Mutating a minibinder against papillomavirus protein E6

The starting design is a 91-residue minibinder that lays two helices against a largely helical surface of protein E6 from Omegapapillomavirus 1. Nothing here is measured: all structures and outcomes are computed predictions.

Target sequence: MAENPRSVRDLCLELDIEVGHLNLNCVYCKKWLSASDKGAFDRKCLKLIWKKGFPYGVCALCLYYNLQVSLWRHFRRSAYGLTLEKETGIPLGDLLIRCMQCGKILLAEEKVVMVEEGTRFHNVCGVWRGQCLMCSAGVYF

Starting design: MESFKDMDEETREVAEEFYPQMMKLFKKLFNRWLNNKMSEEVFDMLEELLIEAMKEFLKDKLDMSEEEVEEIMKDIEEEVKKVKKKKKKKN

Structure prediction before any mutation:
Amino acid sequence: MAENPRSVRDLCLELDIEVGHLNLNCVYCKKWLSASDKGAFDRKCLKLIWKKGFPYGVCALCLYYNLQVSLWRHFRRSAYGLTLEKETGIPLGDLLIRCMQCGKILLAEEKVVMVEEGTRFHNVCGVWRGQCLMCSAGVYF
Amino acid sequence: MESFKDMDEETREVAEEFYPQMMKLFKKLFNRWLNNKMSEEVFDMLEELLIEAMKEFLKDKLDMSEEEVEEIMKDIEEEVKKVKKKKKKKN
């Protein structure tokens, strides 16, 4: 398929350049993503946005603020992990849940911690969000 | 906020969960800008984003009237003006 690349890695392969030489604009603030931003983008399995043939990513700062705003704008309800399992019919460890603060996909262990600590998941526009260990410890931002 | 105390329980739980997070996020935004860790252009964009999102939250999720929302936003806007004055004086 002649589809546009979706990851930073695939974009670099198509352009035959190293990631350090890729100048990728954030879709929100328009600044170039830092080396850290480019690495985090792919680790979080985020997808490039293509506008008029130009690729855009999201820097960590804009992602953080836009995720918080999305939570406030589209919050529907909260539920504990066992409730999520009952309602979806899917084991919690198999549910794809992103951190509401940094956007990374939660590890099964991180979802277990939320259950053990009594931390509720939040439904945002029909999609369940949680909190990763790094954000719960206040490491980011 | 004393107004949270008159809400039904479900709405009060939402307010108590998110409103402090909003205020904390505003403080983090200003601290990054005051410490020169954010350009003026990015700061203005994010400030506008947060202000609009907070207005929507107060109205849509907490069922506040336009007057109640404006009262709260007035207090926030006054605090914003004070922070912006402090940065100009430091320069």

On the binder's first helix, F18 sits against target L71, F75 and H122, while M22, L25 and L29 follow the target helix from W72 to Y65. The second helix sets L46, L49, L50 and A53 along target L61, Y65, V69 and W72, and its E56 forms a salt bridge with target R73.

Round 1 pairs F18L with F57N. Binder F18 rests on target L71, F75 and H122, and F57, on the second helix, grazes target W72. The variant scores far below the starting design, and no reliable binding pose emerges. Losing both rings may leave the target's aromatic patch poorly covered, though either mutation could be responsible.

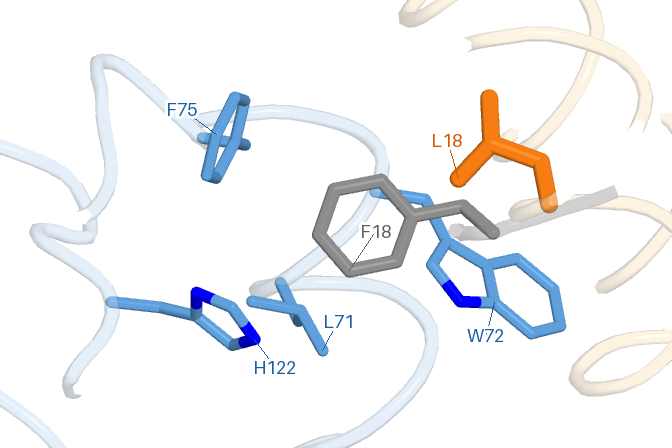
F18L on the earlier pose beside target L71, F75 and H122, with the old side chain gray, the new one orange and target residues blue. Throughout, dashed lines are the polar contacts of just the one model drawn; the text goes by what most predictions agree on, which may be fewer bonds.

Round 2 tries K28V and K61R. Binder K28, on the first helix, brushes target Y64, Y65 and F141, and K61, on the second, hydrogen-bonds to the backbone of target R73. The pair underperforms the start badly in silico, leaving the binder's placement uncertain. Valine is short and a poor helix former, which may matter more than exchanging one positive side chain for another.

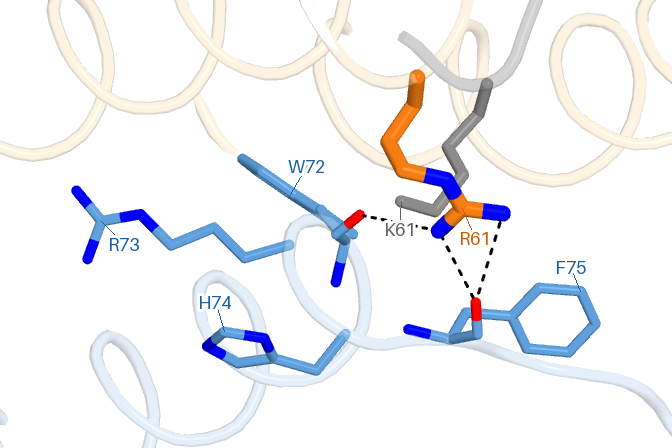
K61R near target W72, R73, H74 and F75.

Round 3 makes F18M and M22S, a turn apart on the first helix, where F18 meets the patch around target F75 and M22 lies on target W72. This ranks far worse than the start, with no dependable pose. Serine is probably too small and polar to cover the tryptophan, although F18M may contribute.

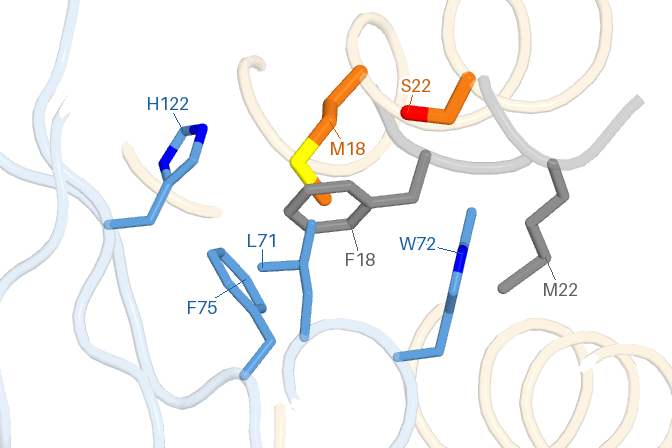
F18M and M22S with target L71, W72, F75 and H122.

Round 4 changes the second helix with L49H and E56A. L49 touches target V69, and E56 pairs with target R73. The result falls well below the start, and the complex is poorly defined. Alanine cannot form the salt bridge, and histidine is likely a poorer partner for valine than leucine is.

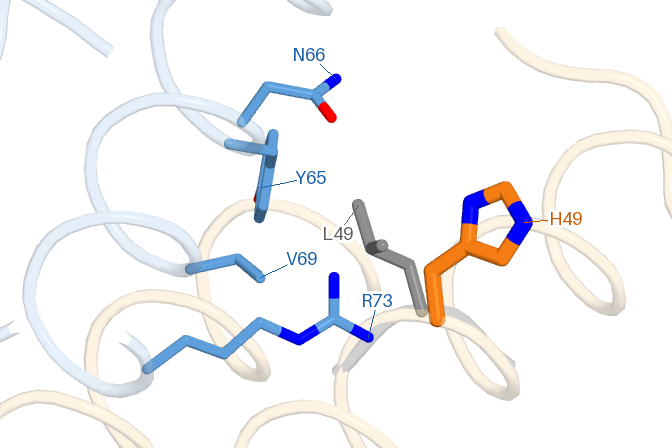
L49H laid onto the earlier pose, near target Y65, N66, V69 and R73.

Round 5 introduces Q21G and K61G. Binder Q21 lightly touches target Q68, L71 and W72, while K61 bonds to the target backbone at R73. The variant ranks much worse and cannot be placed with confidence. A flexible glycine in each helix may loosen the scaffold, in addition to removing those side chains.

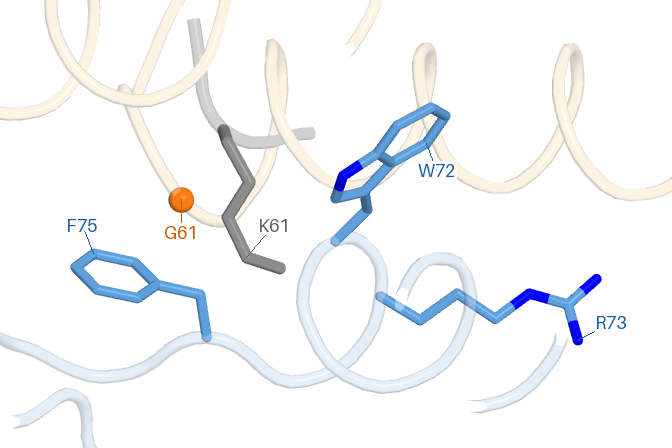
K61G beside target W72, R73 and F75.

Round 6 combines M22R and A53D. The old residues meet target W72 from different helices, and A53 also touches target V69. In silico the pair greatly underperforms the start, with no settled pose. Burying charges against nonpolar side chains means stripping away their water, a plausible cost here.

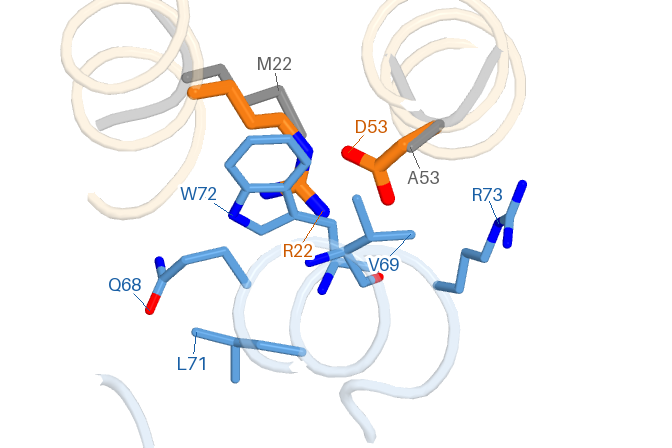
A53D and M22R on the earlier pose, around target V69, W72 and R73.

Round 7 tests F18R and K61F, replacing the ring beside target L71, F75 and H122 and the lysine that reaches the backbone of target R73. The variant scores far lower than the start, and its docking is unresolved. Arginine may sit poorly on that mostly nonpolar patch, and a phenylalanine side chain cannot supply lysine's hydrogen bond.

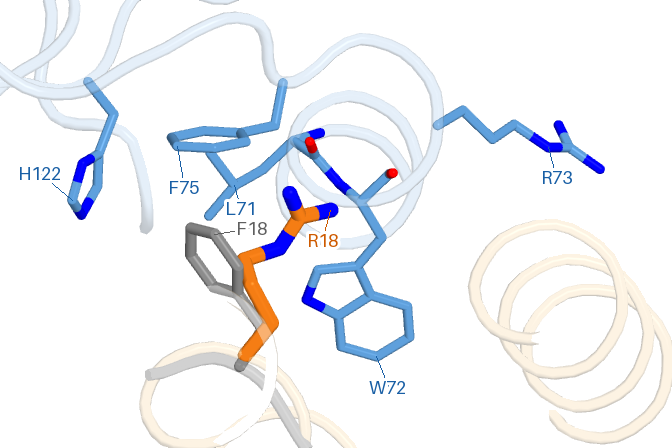
F18R placed on the earlier pose among target L71, W72, F75 and H122.

Round 8 makes R32H on the first helix and L46N on the second. R32 leans on target L61, and L46 on target L61 and Y65. The variant outperforms the start by a wide margin in silico and becomes the best design so far, so both mutations carry forward. H32 keeps the contact with target L61, adds packing against target Y65 and hydrogen-bonds to it, while N46 touches only that tyrosine. Binder K28 gains a backbone hydrogen bond to target Y65, and binder M38 now meets the same residue. Binder V42 shifts from target K31 to C29, while binder M45 loses target C29 and binder E17 stops packing against target H122. Tyrosine offers both a ring and a hydroxyl, so partly polar surroundings may suit it, but neither mutation can be credited alone.

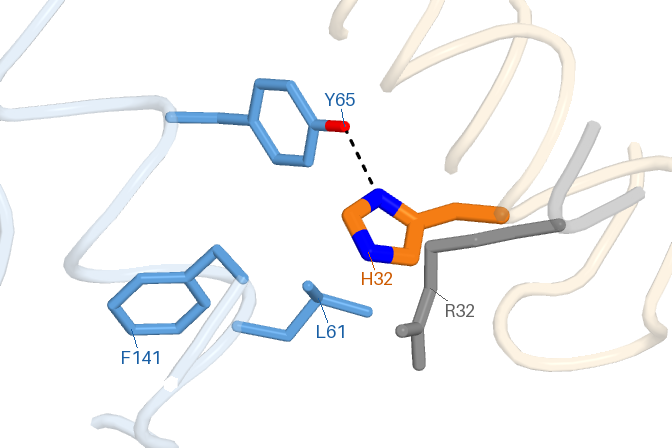
R32H with target L61, Y65 and F141.

Round 9 adds L50G and E56Q to that design. Binder L50 spans target Y65, V69 and W72, and E56 retains its salt bridge to target R73. The variant ranks far worse than the best design so far and finds no convincing pose. Glycine likely leaves a hole in the middle of the interface, while glutamine lacks the charge that complements arginine.

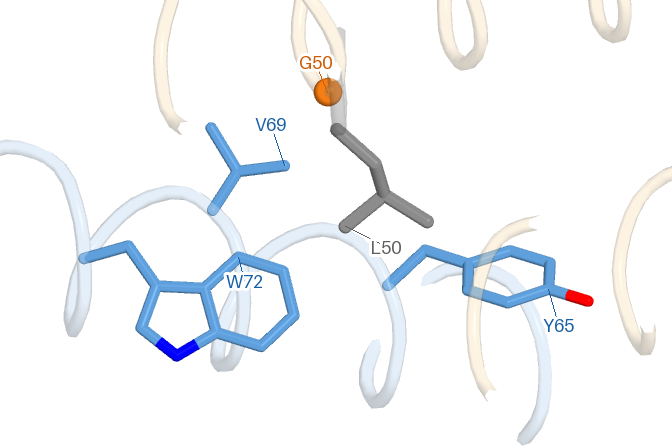
L50G facing target Y65, V69 and W72.

Round 10 gives two rings a hydroxyl each, through F18Y and F57Y. F18 contacts target L71, F75 and H122, and F57 now lies against target W72 and F75. The pair scores far below the round 8 design. Y18 sits on target W72 and F75, and Y57 has no consistent partner. Binder Q21 gains packing and a hydrogen bond with target W72, and binder E41 reaches target K31. However, binder E17 loses its salt bridge to target R120 and hydrogen bond to target H122, and binder K28 loses its backbone bond to target Y65. The hydroxyls seem to push the interface into a less favorable arrangement.

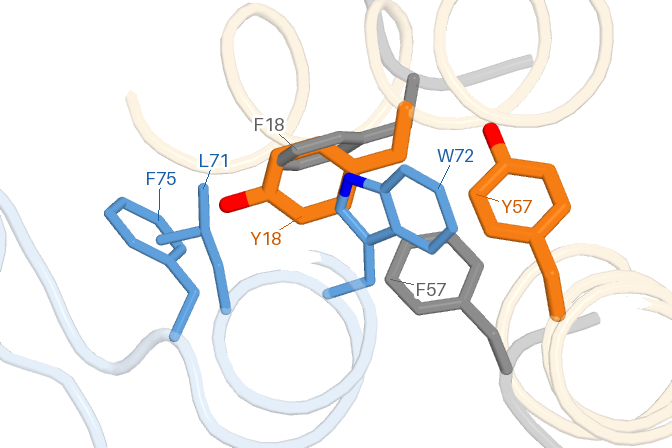
F18Y and F57Y near target L71, W72 and F75, with the old binder laid onto the new pose.

Round 11 puts E13F and K28W on the first helix. E13 forms a salt bridge with target R120, and K28 touches target F141 alongside its backbone bond to target Y65. The variant underperforms heavily in silico, without a trustworthy pose. The lost charge pair, crowding by tryptophan, or both could account for this.

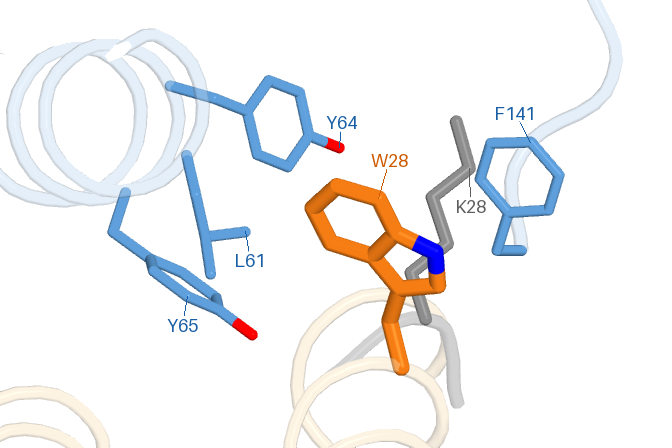
K28W among target L61, Y64, Y65 and F141.

Round 12 tries L25F and A53Y. Binder L25 nestles among target Y64, Y65, Q68 and W72, and A53 lies against target V69, W72 and R73. This ranks much worse than the best design so far, and no clear binding mode appears. Larger rings may hold the helices away from the target.

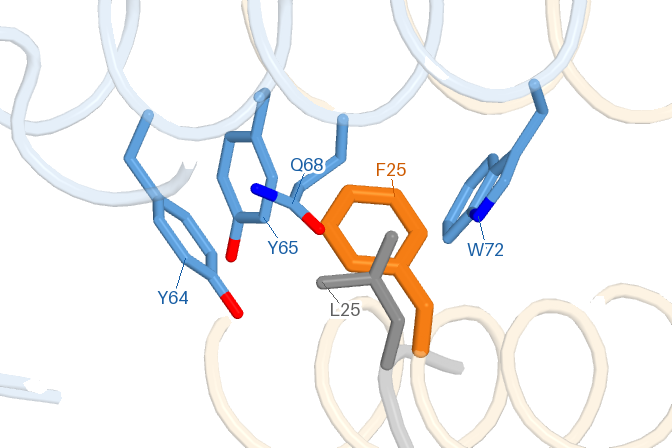
L25F with target Y64, Y65, Q68 and W72.

Round 13 pairs A53Y with K61V. A53 faces target V69, W72 and R73, and in the current design K61 rests on target F75. The variant lands far below the round 8 design, its placement unreliable. Sharing A53Y with the previous round suggests that tyrosine is too large here, though it is not tested alone.

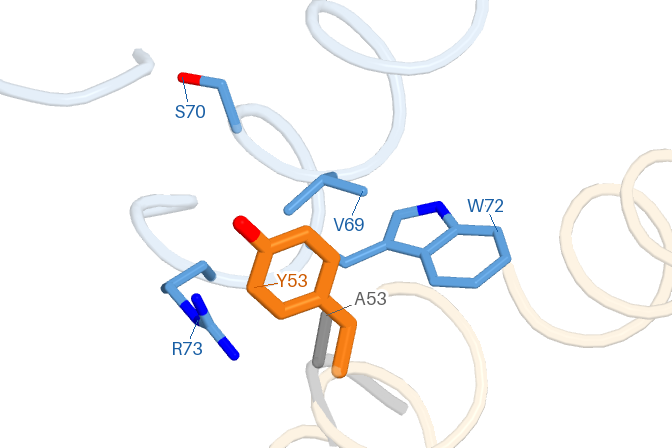
A53Y on the earlier pose beside target V69, S70, W72 and R73.

Round 14 changes adjacent leucines with L49V and L50S. Both touch target V69, and L50 also reaches target Y65 and W72. The ranking is far worse, and the predicted complex is ill defined. Shorter side chains probably fail to fill the space over this hydrophobic stretch.

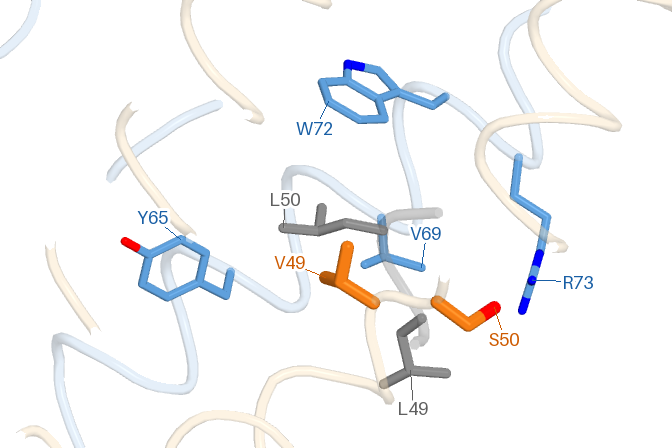
L50S and L49V laid onto the earlier pose, with target Y65, V69, W72 and R73.

Round 15 makes M22L and E52Y. Binder M22 lies on target W72, and E52, on the second helix, only skims target R73. The pair substantially underperforms the best design so far in silico, with no firm pose. These contacts do not readily explain so large a drop, although branched leucine may fit the tryptophan less well than flexible methionine.

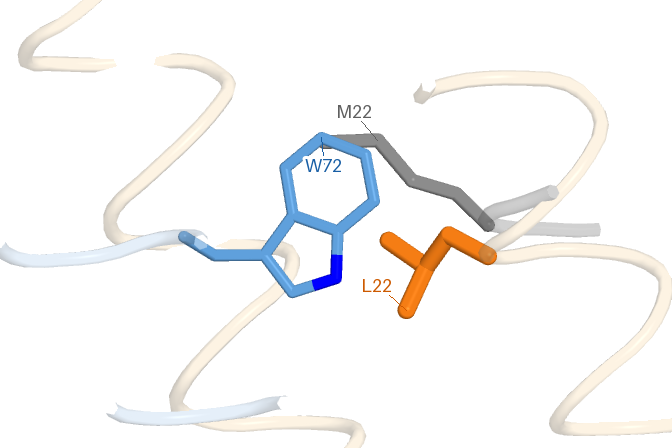
M22L beside target W72.

Round 16 combines H32G and A53E. H32 touches target L61 and hydrogen-bonds to target Y65, while A53 sits close against target V69, W72 and R73. The variant scores far below the round 8 design and has no credible docking. Glycine gives up the histidine's side-chain interactions, and glutamate may be too large for the alanine's site despite the nearby arginine.

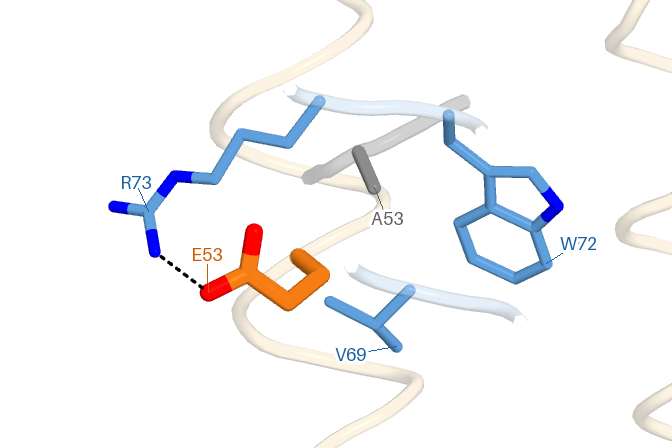
A53E with target V69, W72 and R73.

Round 17 tests F18I and L25T on the first helix. F18 meets target L71, F75 and H122, and L25 meets target Y64, Y65, Q68 and W72. The variant ranks better than the best design so far, and both mutations are kept. I18 holds on to target F75 and H122 but not L71, and T25 retains target Y65, Q68 and W72 but not Y64. Binder E17 trades its hydrogen bond with target H122 for packing, binder F57 leaves target W72, and binder K61 leaves target F75. These changes are mostly losses and do not explain the gain. The smaller side chains may let the helix seat more comfortably, but their separate effects are unknown.

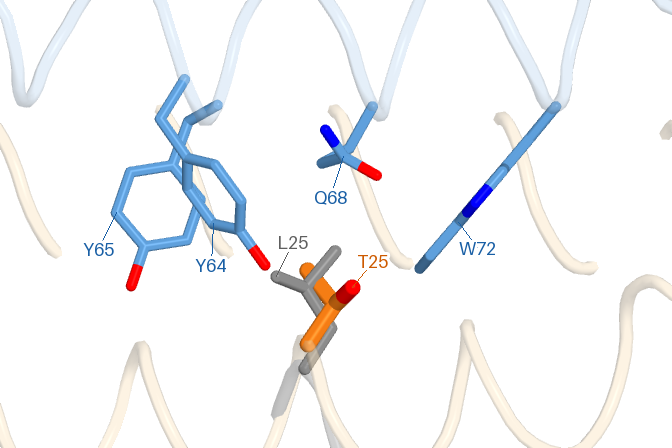
L25T among target Y64, Y65, Q68 and W72.

The best design overall comes from round 17 and carries F18I, L25T, R32H and L46N. It ranks far better than the start, and its interface is predicted with confidence.

Final design: MESFKDMDEETREVAEEIYPQMMKTFKKLFNHWLNNKMSEEVFDMNEELLIEAMKEFLKDKLDMSEEEVEEIMKDIEEEVKKVKKKKKKKN

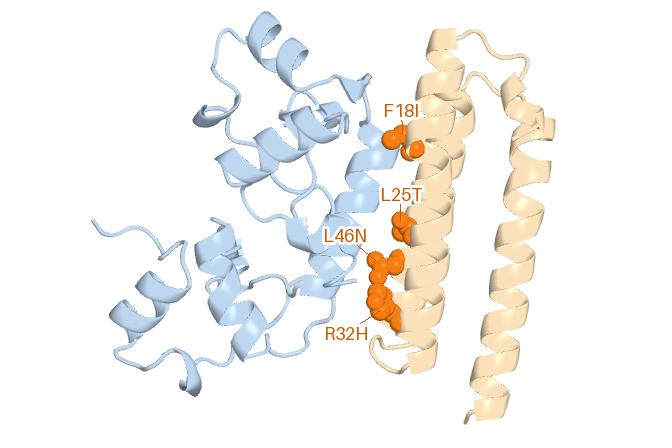
The final complex, with the target pale blue, the binder pale orange and side chains that differ from the start as orange spheres.

The predictions favor a binder that surrounds target Y65 and W72 with different chemistry. Around Y65 they favor packing mixed with hydrogen bonds: histidine at binder position 32 together with asparagine at 46, supported by M38 and backbone bonds from K28 and L29. Around target V69 and W72 they favor nonpolar cover from binder M22, F26, L50 and M54, with a small alanine at 53. Isoleucine at binder position 18 and threonine at 25 are favored as a pair, with I18 joining V14 and F57 on target F75. At the edges, acidic binder residues E17 and E56 complement target R120 and R73.

The predictions disfavor variants with bulk or charge at binder position 53, a very small residue at 50, a neutral one at 56, replacements for M22 or K28, tyrosines at both 18 and 57, or glycines in the helices. Changes to K61 also appear only in poorly ranked variants, although it is not among the final contacts. Since every mutation comes with a partner, these preferences are firmer for the pairs than for any single position.